# Mutational analysis of a minibinder against an Acidihalobacter DUF302 protein

The target was a DUF302 domain-containing protein from Acidihalobacter, possibly a single domain of the full protein.

Target sequence: MISLLVVGLLGAEPAFAAKVTHIDIPATVVKLPLAKGVTPSEAIQSMKLRANFLNFKLVAHQDLSAQLKAMGAKHVRTLDIYQFCKPTVAYEMVSFNMAYAAYLPCRIAVVQGKHGHYWLTMLNPKLLLSRKMPPALKKSADSVIAGLMKIIKAGADGAL

The site combined a helical face, running from Glu42 to Phe53, with nearby loops and the C-terminal segment ending in Gly158, Ala159 and Leu160. The binder, an 83-residue miniprotein, met it with an N-terminal loop and two helices.

Starting binder: GFFSRLGIDVPDPGFTEEEDAKFFELFTELIEMVDDTLENGSEEQKEKAREVARKFRKKLIEDPPAVLATLKESIEAMKEIQQ

Structure prediction before any mutation:
């Protein structure tokens, strides 16, 4: 019998369990409207071209609108998700802290609002920076963040 | 080549390494001109720059062997827009 089970451990929450709090979701995202006359197809093409120019890989595509239609839903607004990353940097971030596997690879969603307008949205990738990152990893992460911002902006603007 | 690395289904134009390098040089220039105009231009200039980008993306898909000529035309169009 361990007599050092201090009174404070009786009825205590598990040490690794964090209290769930509500975050302000809009404050955590980059959300850009498509510029006038830019179609979602054009925005997707612009993002793919810019990602290739910046040497990002398109590593996943998840067309949730198509999935919902296949399940029998009618009048589904667009929800279409593209994941761009530099796999080497993503792997280094996960190796630094496994929690990054819940956030990476970053995704950019094409979302149609209830008034028919299209938006591009992603988690603000600056939120993934840690002051504890080794300097070399932080430099790589900063470069990926800048690239993701260029990709989403190119899509929203109908650029190249 | 550059086209084989695209995440878009485009036919390979069969470029030599020299042509690939020229493509990257001109494409970099065009990207920078379009971005500058979309950030700093008037609404009319931005609309024209989007049209240049739209035509370029269409040509890249429809006629890849002609893309070097299209890049040169697009750069000249952007010079006119930025005046």
């Amino acid at each position: 019998m361990i007599s050092l089970l201090v009174v404070g451990l009786l009825g205590a929450e598990p040490a690794f369990a964090a209290k769930v709090t509500h975050i302000d979701i809009p404050a955590t995202v980059v959300k850009l409207p498509l510029a006038k006359g830019v179609t979602p197809s054009e925005a997707i093409q612009s993002m793919k071209l810019r990602a290739n120019f910046l040497n990002f890989k398109l590593v996943a595509h998840q067309d949730l609108s198509a999935q919902l239609k296949a399940m029998g839903a009618k009048h589904v607004r667009t929800l279409d998700i593209y994941q761009f990353c530099k796999p080497t940097v993503a792997y280094e971030m996960v190796s630094f802290n496994m929690a990054y596997a819940a956030y990476l690879p970053c995704r950019i969603a094409v979302v149609q609002g209830k008034h028919g307008h299209y938006w591009l949205t992603m988690l603000n990738p600056k939120l993934l920076l840690s002051r504890k990152m080794p300097p070399a990893l932080k430099k790589s992460a900063d470069s990926v963040i800048a690239g993701l911002m260029k990709i989403i902006k190119a899509g929203a603007d109908g650029a190249l | 080549g550059f086209f084989s690395r695209l995440g878009i289904d485009v036919p390979d134009p069969g470029f030599t390494e020299e042509e690939d390098a020229k493509f990257f040089e001109l494409f970099t220039e065009l990207i920078e001109m379009v971005d500058d105009t979309l950030e700093n231009g008037s609404e009319e200039q931005k609309e024209k720059a989007r049209e240049v980008a739209r035509k370029f993306r269409k040509k890249l898909i429809e006629d890849p062997p002609a893309v070097l000529a299209t890049l040169k035309e697009s750069i000249e169009a952007m010079k006119e827009i930025q005046q």

All structures and binding effects here are model predictions, and experiments might show otherwise. Each trial mutated the incumbent, the best design up to that point, and was compared with it.

## Trial 1: L6F + F27L + R57F

Binder Leu6 touched target Leu49 and Asn52, and binder Phe27 lay against target Phe53 and Leu160. Binder Arg57 formed a salt bridge with target Glu42 and hydrogen bonds to Ser46 and the Gly158 and Ala159 backbone. Predicted binding was greatly reduced. Phe6 kept the loop contacts, but Leu27 lost target Phe53, and Phe57 made none of the arginine's polar bonds. Either loss may have contributed.

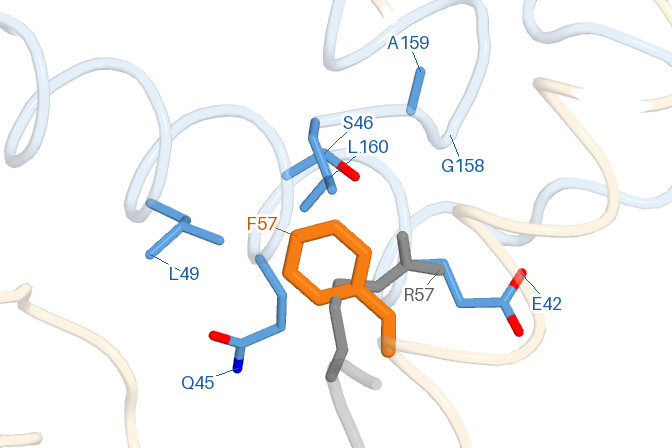
R57F beside target Glu42, Ser46 and Ala159, with the old side chain gray, the new one orange and target residues blue. Dashes in these pictures mark polar contacts in a single prediction; a bond that most other predictions lack is treated as absent in the text.

## Trial 2: T28S + A53E + R54N

Binder Thr28 touched target Phe53, and binder Ala53 sat against target Ala159 and Leu160. Binder Arg54 bonded to target Glu42 and the Gly37 backbone. The modelled interaction became much weaker. Ser28 kept its contact, but Asn54 lost both bonds. Glu53 gained a hydrogen bond to the target Leu160 backbone, yet placed a charge against nonpolar side chains, which was probably unfavorable.

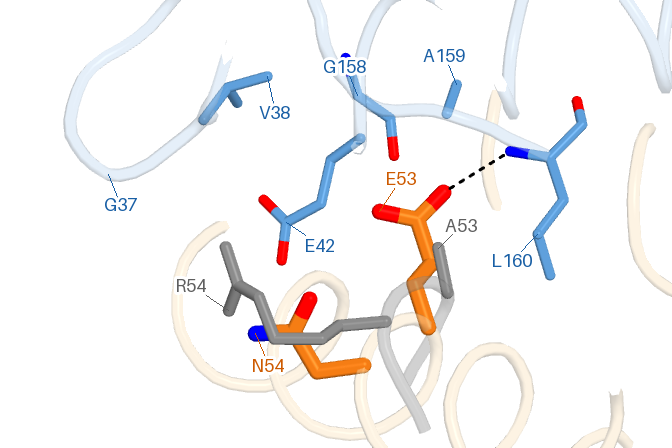
A53E and R54N with target Gly37, Glu42, Ala159 and Leu160.

## Trial 3: L6S + R57P

These mutations removed binder Leu6 from target Leu49 and Asn52, and binder Arg57 from its polar network. Predicted binding was essentially unchanged, and the incumbent stayed. The pose shifted: Pro57 met target Leu49, Ala159 and Leu160, and its backbone hydrogen-bonded to Gln45. Ser6 only grazed target Lys57, while binder Phe2 reached target Leu49 and Asn52. This rearrangement may have compensated for the missing arginine.

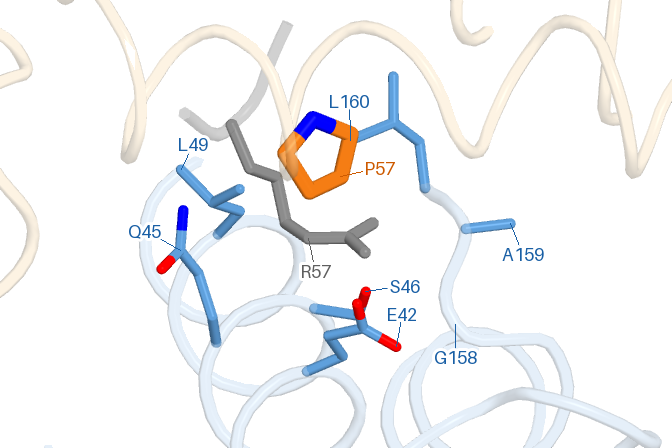
R57P with target Gln45, Leu49, Ala159 and Leu160.

## Trial 4: F24M + F27Y + I31V

In the first helix, binder Phe24 had no stable target contact, while Phe27 and Ile31 both touched target Phe53 and Leu160. Predicted binding was improved, and this variant became the incumbent. Met24 joined Tyr27 and Val31 around target Phe53, and binder Phe2 and Arg5 hydrogen-bonded to target Asn52. A flexible methionine may have fitted the exposed ring better, although no mutation was tested alone.

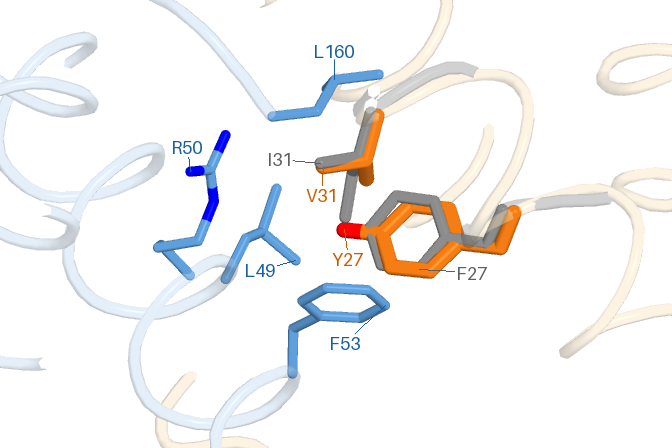
I31V and F27Y with target Leu49, Arg50, Phe53 and Leu160.

## Trial 5: F2K + R5Y

Binder Phe2 and Arg5 both engaged target Asn52, and Arg5 also hydrogen-bonded to Asn55. The modelled interaction stayed about the same, so neither mutation was kept. Neither new residue held a stable contact, while binder Tyr27 gained one with target Leu160. The loop contacts appeared dispensable in this background.

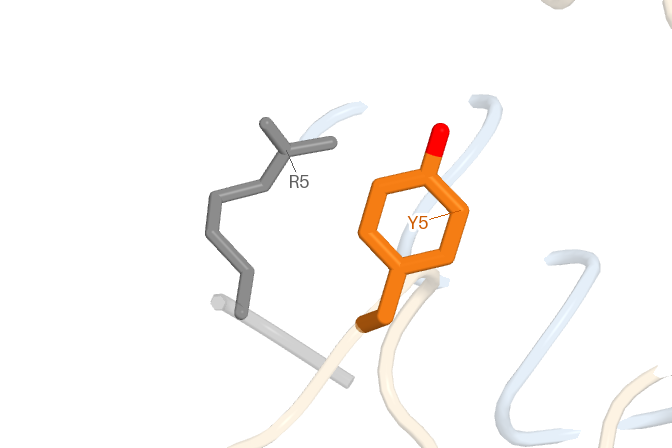
R5Y, with the old binder laid onto the new pose and no target residue near enough to draw.

## Trial 6: D35K + R54L + R57Y

Binder Asp35 paired with target Arg50, and binder Arg54 and Arg57 both paired with target Glu42. Predicted binding was far weaker. The variant could not be placed reliably, so its contacts were unknown. Removing these charge pairs together, and introducing a lysine where the acid had faced an arginine, plausibly undermined the electrostatic match.

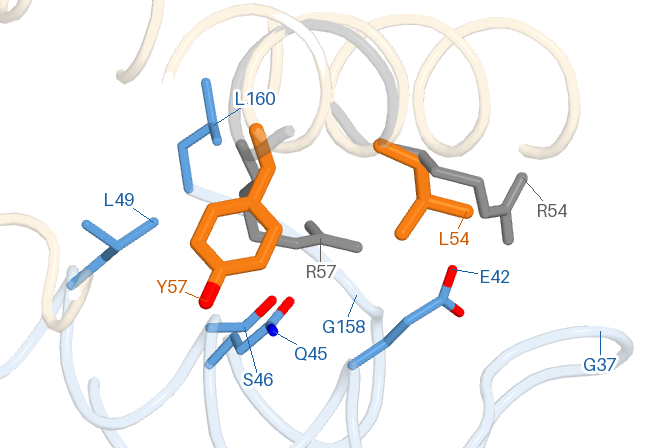
R57Y and R54L, laid onto the earlier design's pose, with target Gly37, Glu42 and Ser46.

## Trial 7: L6R + F56M

Binder Leu6 touched target Leu49 and Asn52, and binder Phe56, in the second helix, touched target Leu160. The modelled interaction got stronger, and both mutations passed into the new incumbent. Met56 retained Leu160, Arg6 only brushed target Lys57, and binder Phe2 gained target Phe53. The loop may have settled more favorably, or methionine may have fitted Leu160 better; the contacts did not distinguish these explanations.

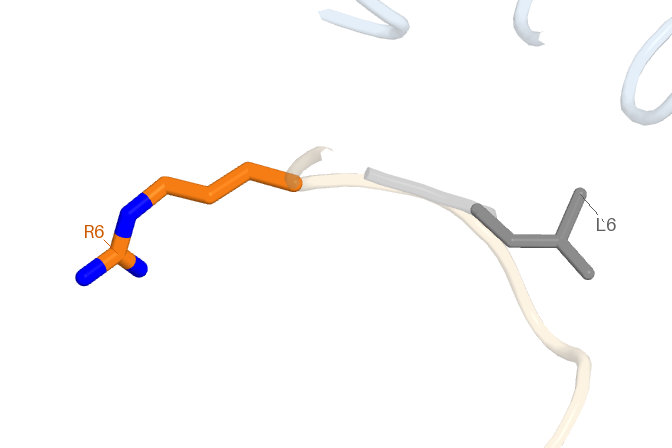
L6R, with the old binder laid onto the new pose and no target residue near enough to draw.

## Trial 8: D35H + R50Q + R57N

Binder Asp35 paired with target Arg50, binder Arg50 touched target Ala35, and binder Arg57 bridged target Glu42 and the C-terminal backbone. The combination was expected to reduce affinity sharply. His35 made no stable contact, while Gln50 hydrogen-bonded to the target Asp157 backbone. Asn57 still bonded to target Ser46 and Ala159 but lost Glu42. Neutral hydrogen bonds apparently did not make up for the lost salt bridges.

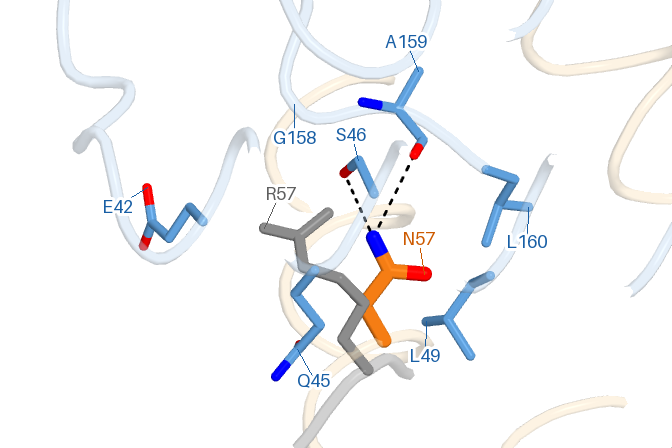
R57N with target Glu42, Ser46, Leu49 and Ala159.

## Trial 9: F2M + L30A + I61V

Binder Phe2 lay against target Asn52 and Phe53, binder Leu30 against target Leu160, and binder Ile61 against target Gln45. Predicted binding was weaker. Met2 preserved the phenylalanine's contacts, but Ala30 and Val61 scarcely reached their partners, and binder Arg5 lost its hydrogen bond to target Asn52. The shorter side chains probably loosened the packing.

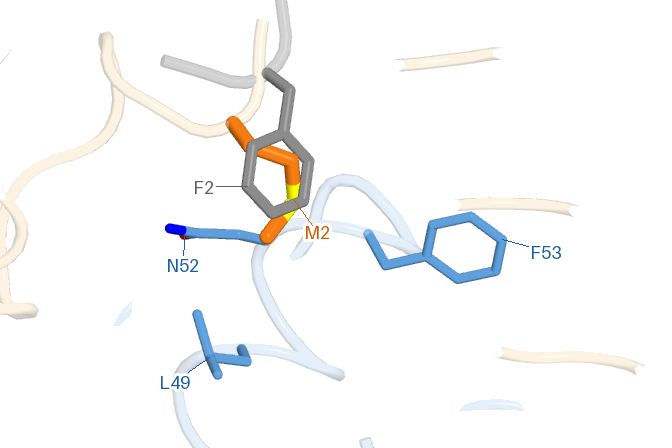
F2M with target Leu49, Asn52 and Phe53.

## Trial 10: F2D + D35T

Binder Phe2 covered target Asn52 and Phe53, and binder Asp35 paired with target Arg50. The modelled interaction weakened. Asp2 made only marginal contact with Asn52, and Thr35 offered a hydrogen bond in place of the salt bridge. Binder Asp9 also lost its pairing with target Lys48. Poorer loop packing and lost charge pairs were both plausible causes.

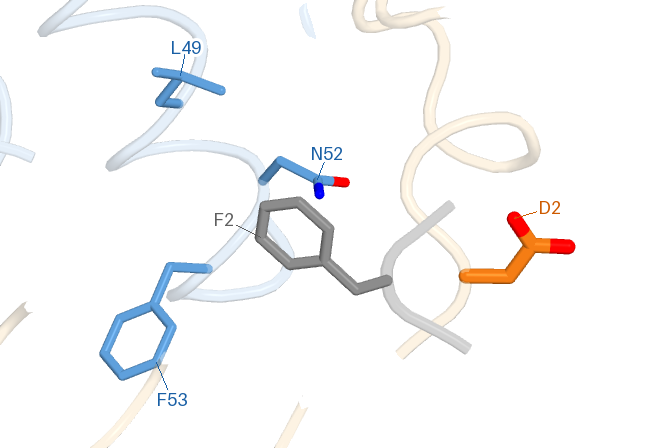
F2D with target Leu49, Asn52 and Phe53.

## Trial 11: F2Y + R5L + D35E

Binder Phe2 and Arg5 held target Asn52, while binder Asp35 engaged target Arg50. Predicted binding was reduced. Tyr2 and Glu35 preserved their predecessors' contacts, but Leu5 left target Asn52 and Asn55, and binder Glu39 lost its salt bridge to target Lys153. Because Arg5 had been replaced without penalty in trial 5, the contacts gave no clear explanation.

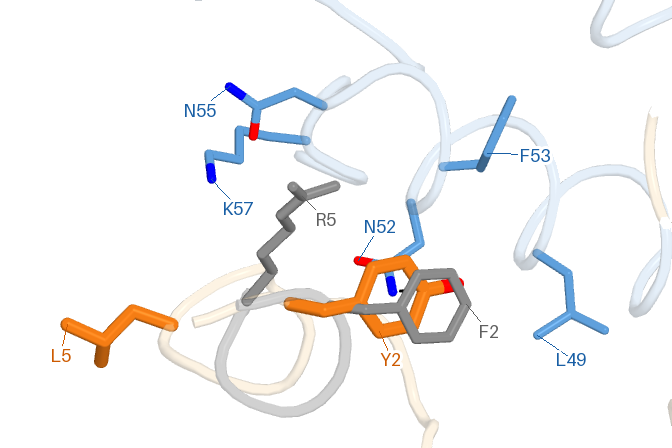
F2Y and R5L with target Asn52, Phe53, Asn55 and Lys57.

## Trial 12: I8Y + T28M + A53M

Binder Ile8 touched target Asn52, binder Thr28 touched target Phe53, and binder Ala53 faced target Ala159 and Leu160. Predicted binding was much weaker. Tyr8 reached widely, hydrogen-bonding to the target Phe56 and Leu58 backbone, and both methionines kept the earlier partners. However, binder Leu30 lost target Leu160 and binder Val31 lost target Phe53, suggesting that added bulk displaced the first helix.

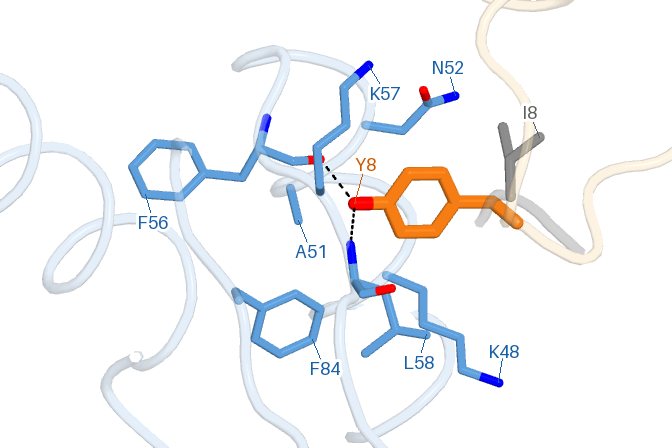
I8Y with target Lys48, Ala51, Asn52, Phe56 and Leu58.

## Trial 13: F2H + Y27V

Binder Phe2 and Tyr27 both touched target Phe53, and also Asn52 and Leu160, respectively. The modelled interaction was greatly weakened. His2 lost Phe53, Val27 no longer reached Leu160, and binder Arg6 replaced Arg5 beside target Asn52 and Asn55. Together with trial 1, this suggested that position 27 needed an aromatic ring, although neither trial isolated it.

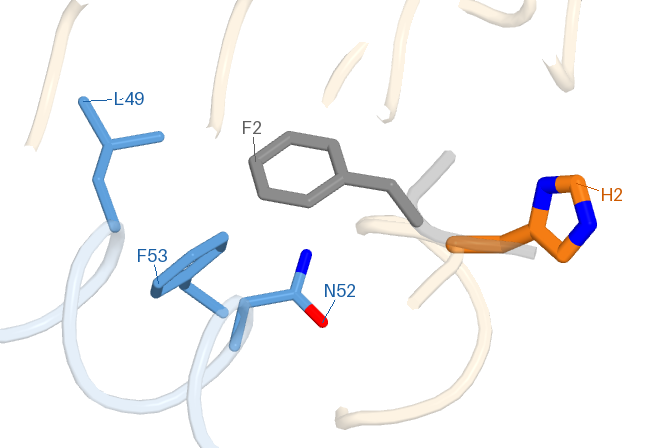
F2H with target Leu49, Asn52 and Phe53.

## Trial 14: F2K + R6A

Binder Phe2 contacted target Asn52 and Phe53, whereas binder Arg6 only skimmed target Lys57. The pair was expected to reduce affinity. Ala6 touched target Asn52, but Lys2 found no stable partner and binder Arg5 lost its contacts. F2K had been tolerated in trial 5, so the cost may have come from R6A or from the rearranged loop relying more on Phe2.

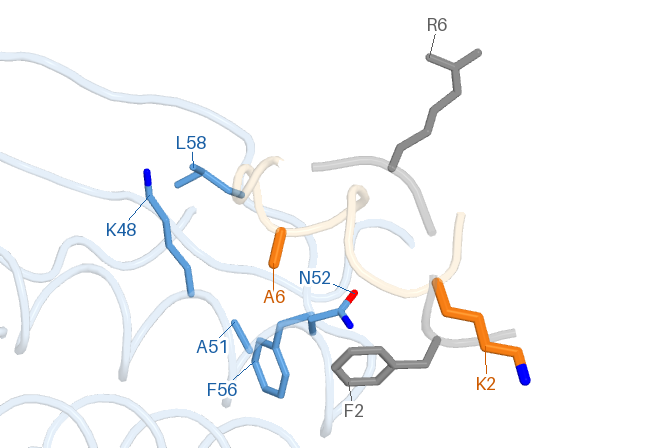
R6A and F2K, with the old binder laid onto the new pose, near target Lys48, Asn52 and Leu58.

## Trial 15: V31I + E39Q

Binder Val31 touched target Phe53 and Leu160, and binder Glu39 paired with target Lys153. Predicted binding was effectively unchanged, and the incumbent was retained. Ile31 kept the same partners, while Gln39 had none. Either branched residue seemed to suit position 31, and the Lys153 salt bridge appeared to contribute little.

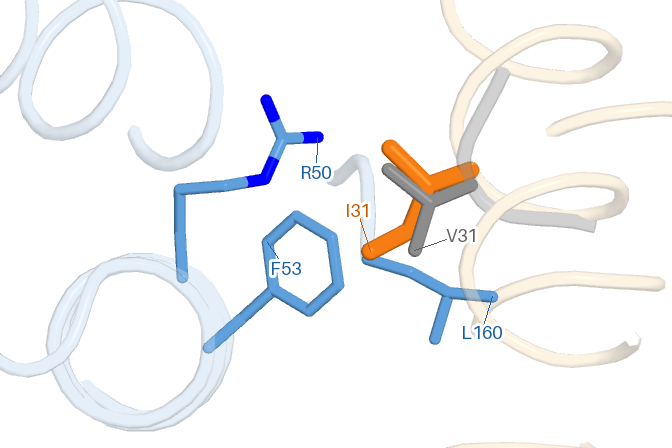
V31I with target Arg50, Phe53 and Leu160.

## The final design and the target's preferences

The best design came from trial 7 and carried L6R + F24M + F27Y + I31V + F56M. Its predicted binding was stronger than that of the starting binder, and its interface was modelled with confidence.

Final binder: GFFSRRGIDVPDPGFTEEEDAKFMELYTELVEMVDDTLENGSEEQKEKAREVARKMRKKLIEDPPAVLATLKESIEAMKEIQQ

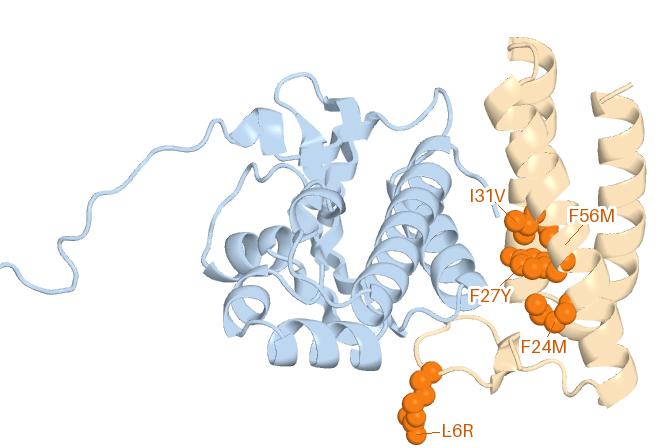
The final complex, with the target pale blue, the binder pale orange and side chains that differ from the start as orange spheres.

Because mutations were tested in groups, preferences at single positions remained inferences. The predictions favored close, largely nonpolar packing around target Phe53, Ala159 and Leu160. In the binder, this meant an aromatic residue at 27, methionines at 24 and 56, leucine at 30, valine or isoleucine at 31, and the small Thr28 and Ala53.

Around this core, the predictions favored complementary charges: binder Arg54 and Arg57 against target Glu42, and binder Asp35 against target Arg50. Replacing Arg57 was tolerated only with proline, in a shifted pose. In the final loop arrangement, binder Phe2 and Arg5 against target Asn52 were preferred, although an earlier design had managed without them.

The predictions argued against bulk or charge at binder position 53, shorter side chains at 27 and 30, and removal of the charge pairs with target Glu42 and Arg50. New peripheral contacts were not enough when that central packing was disturbed.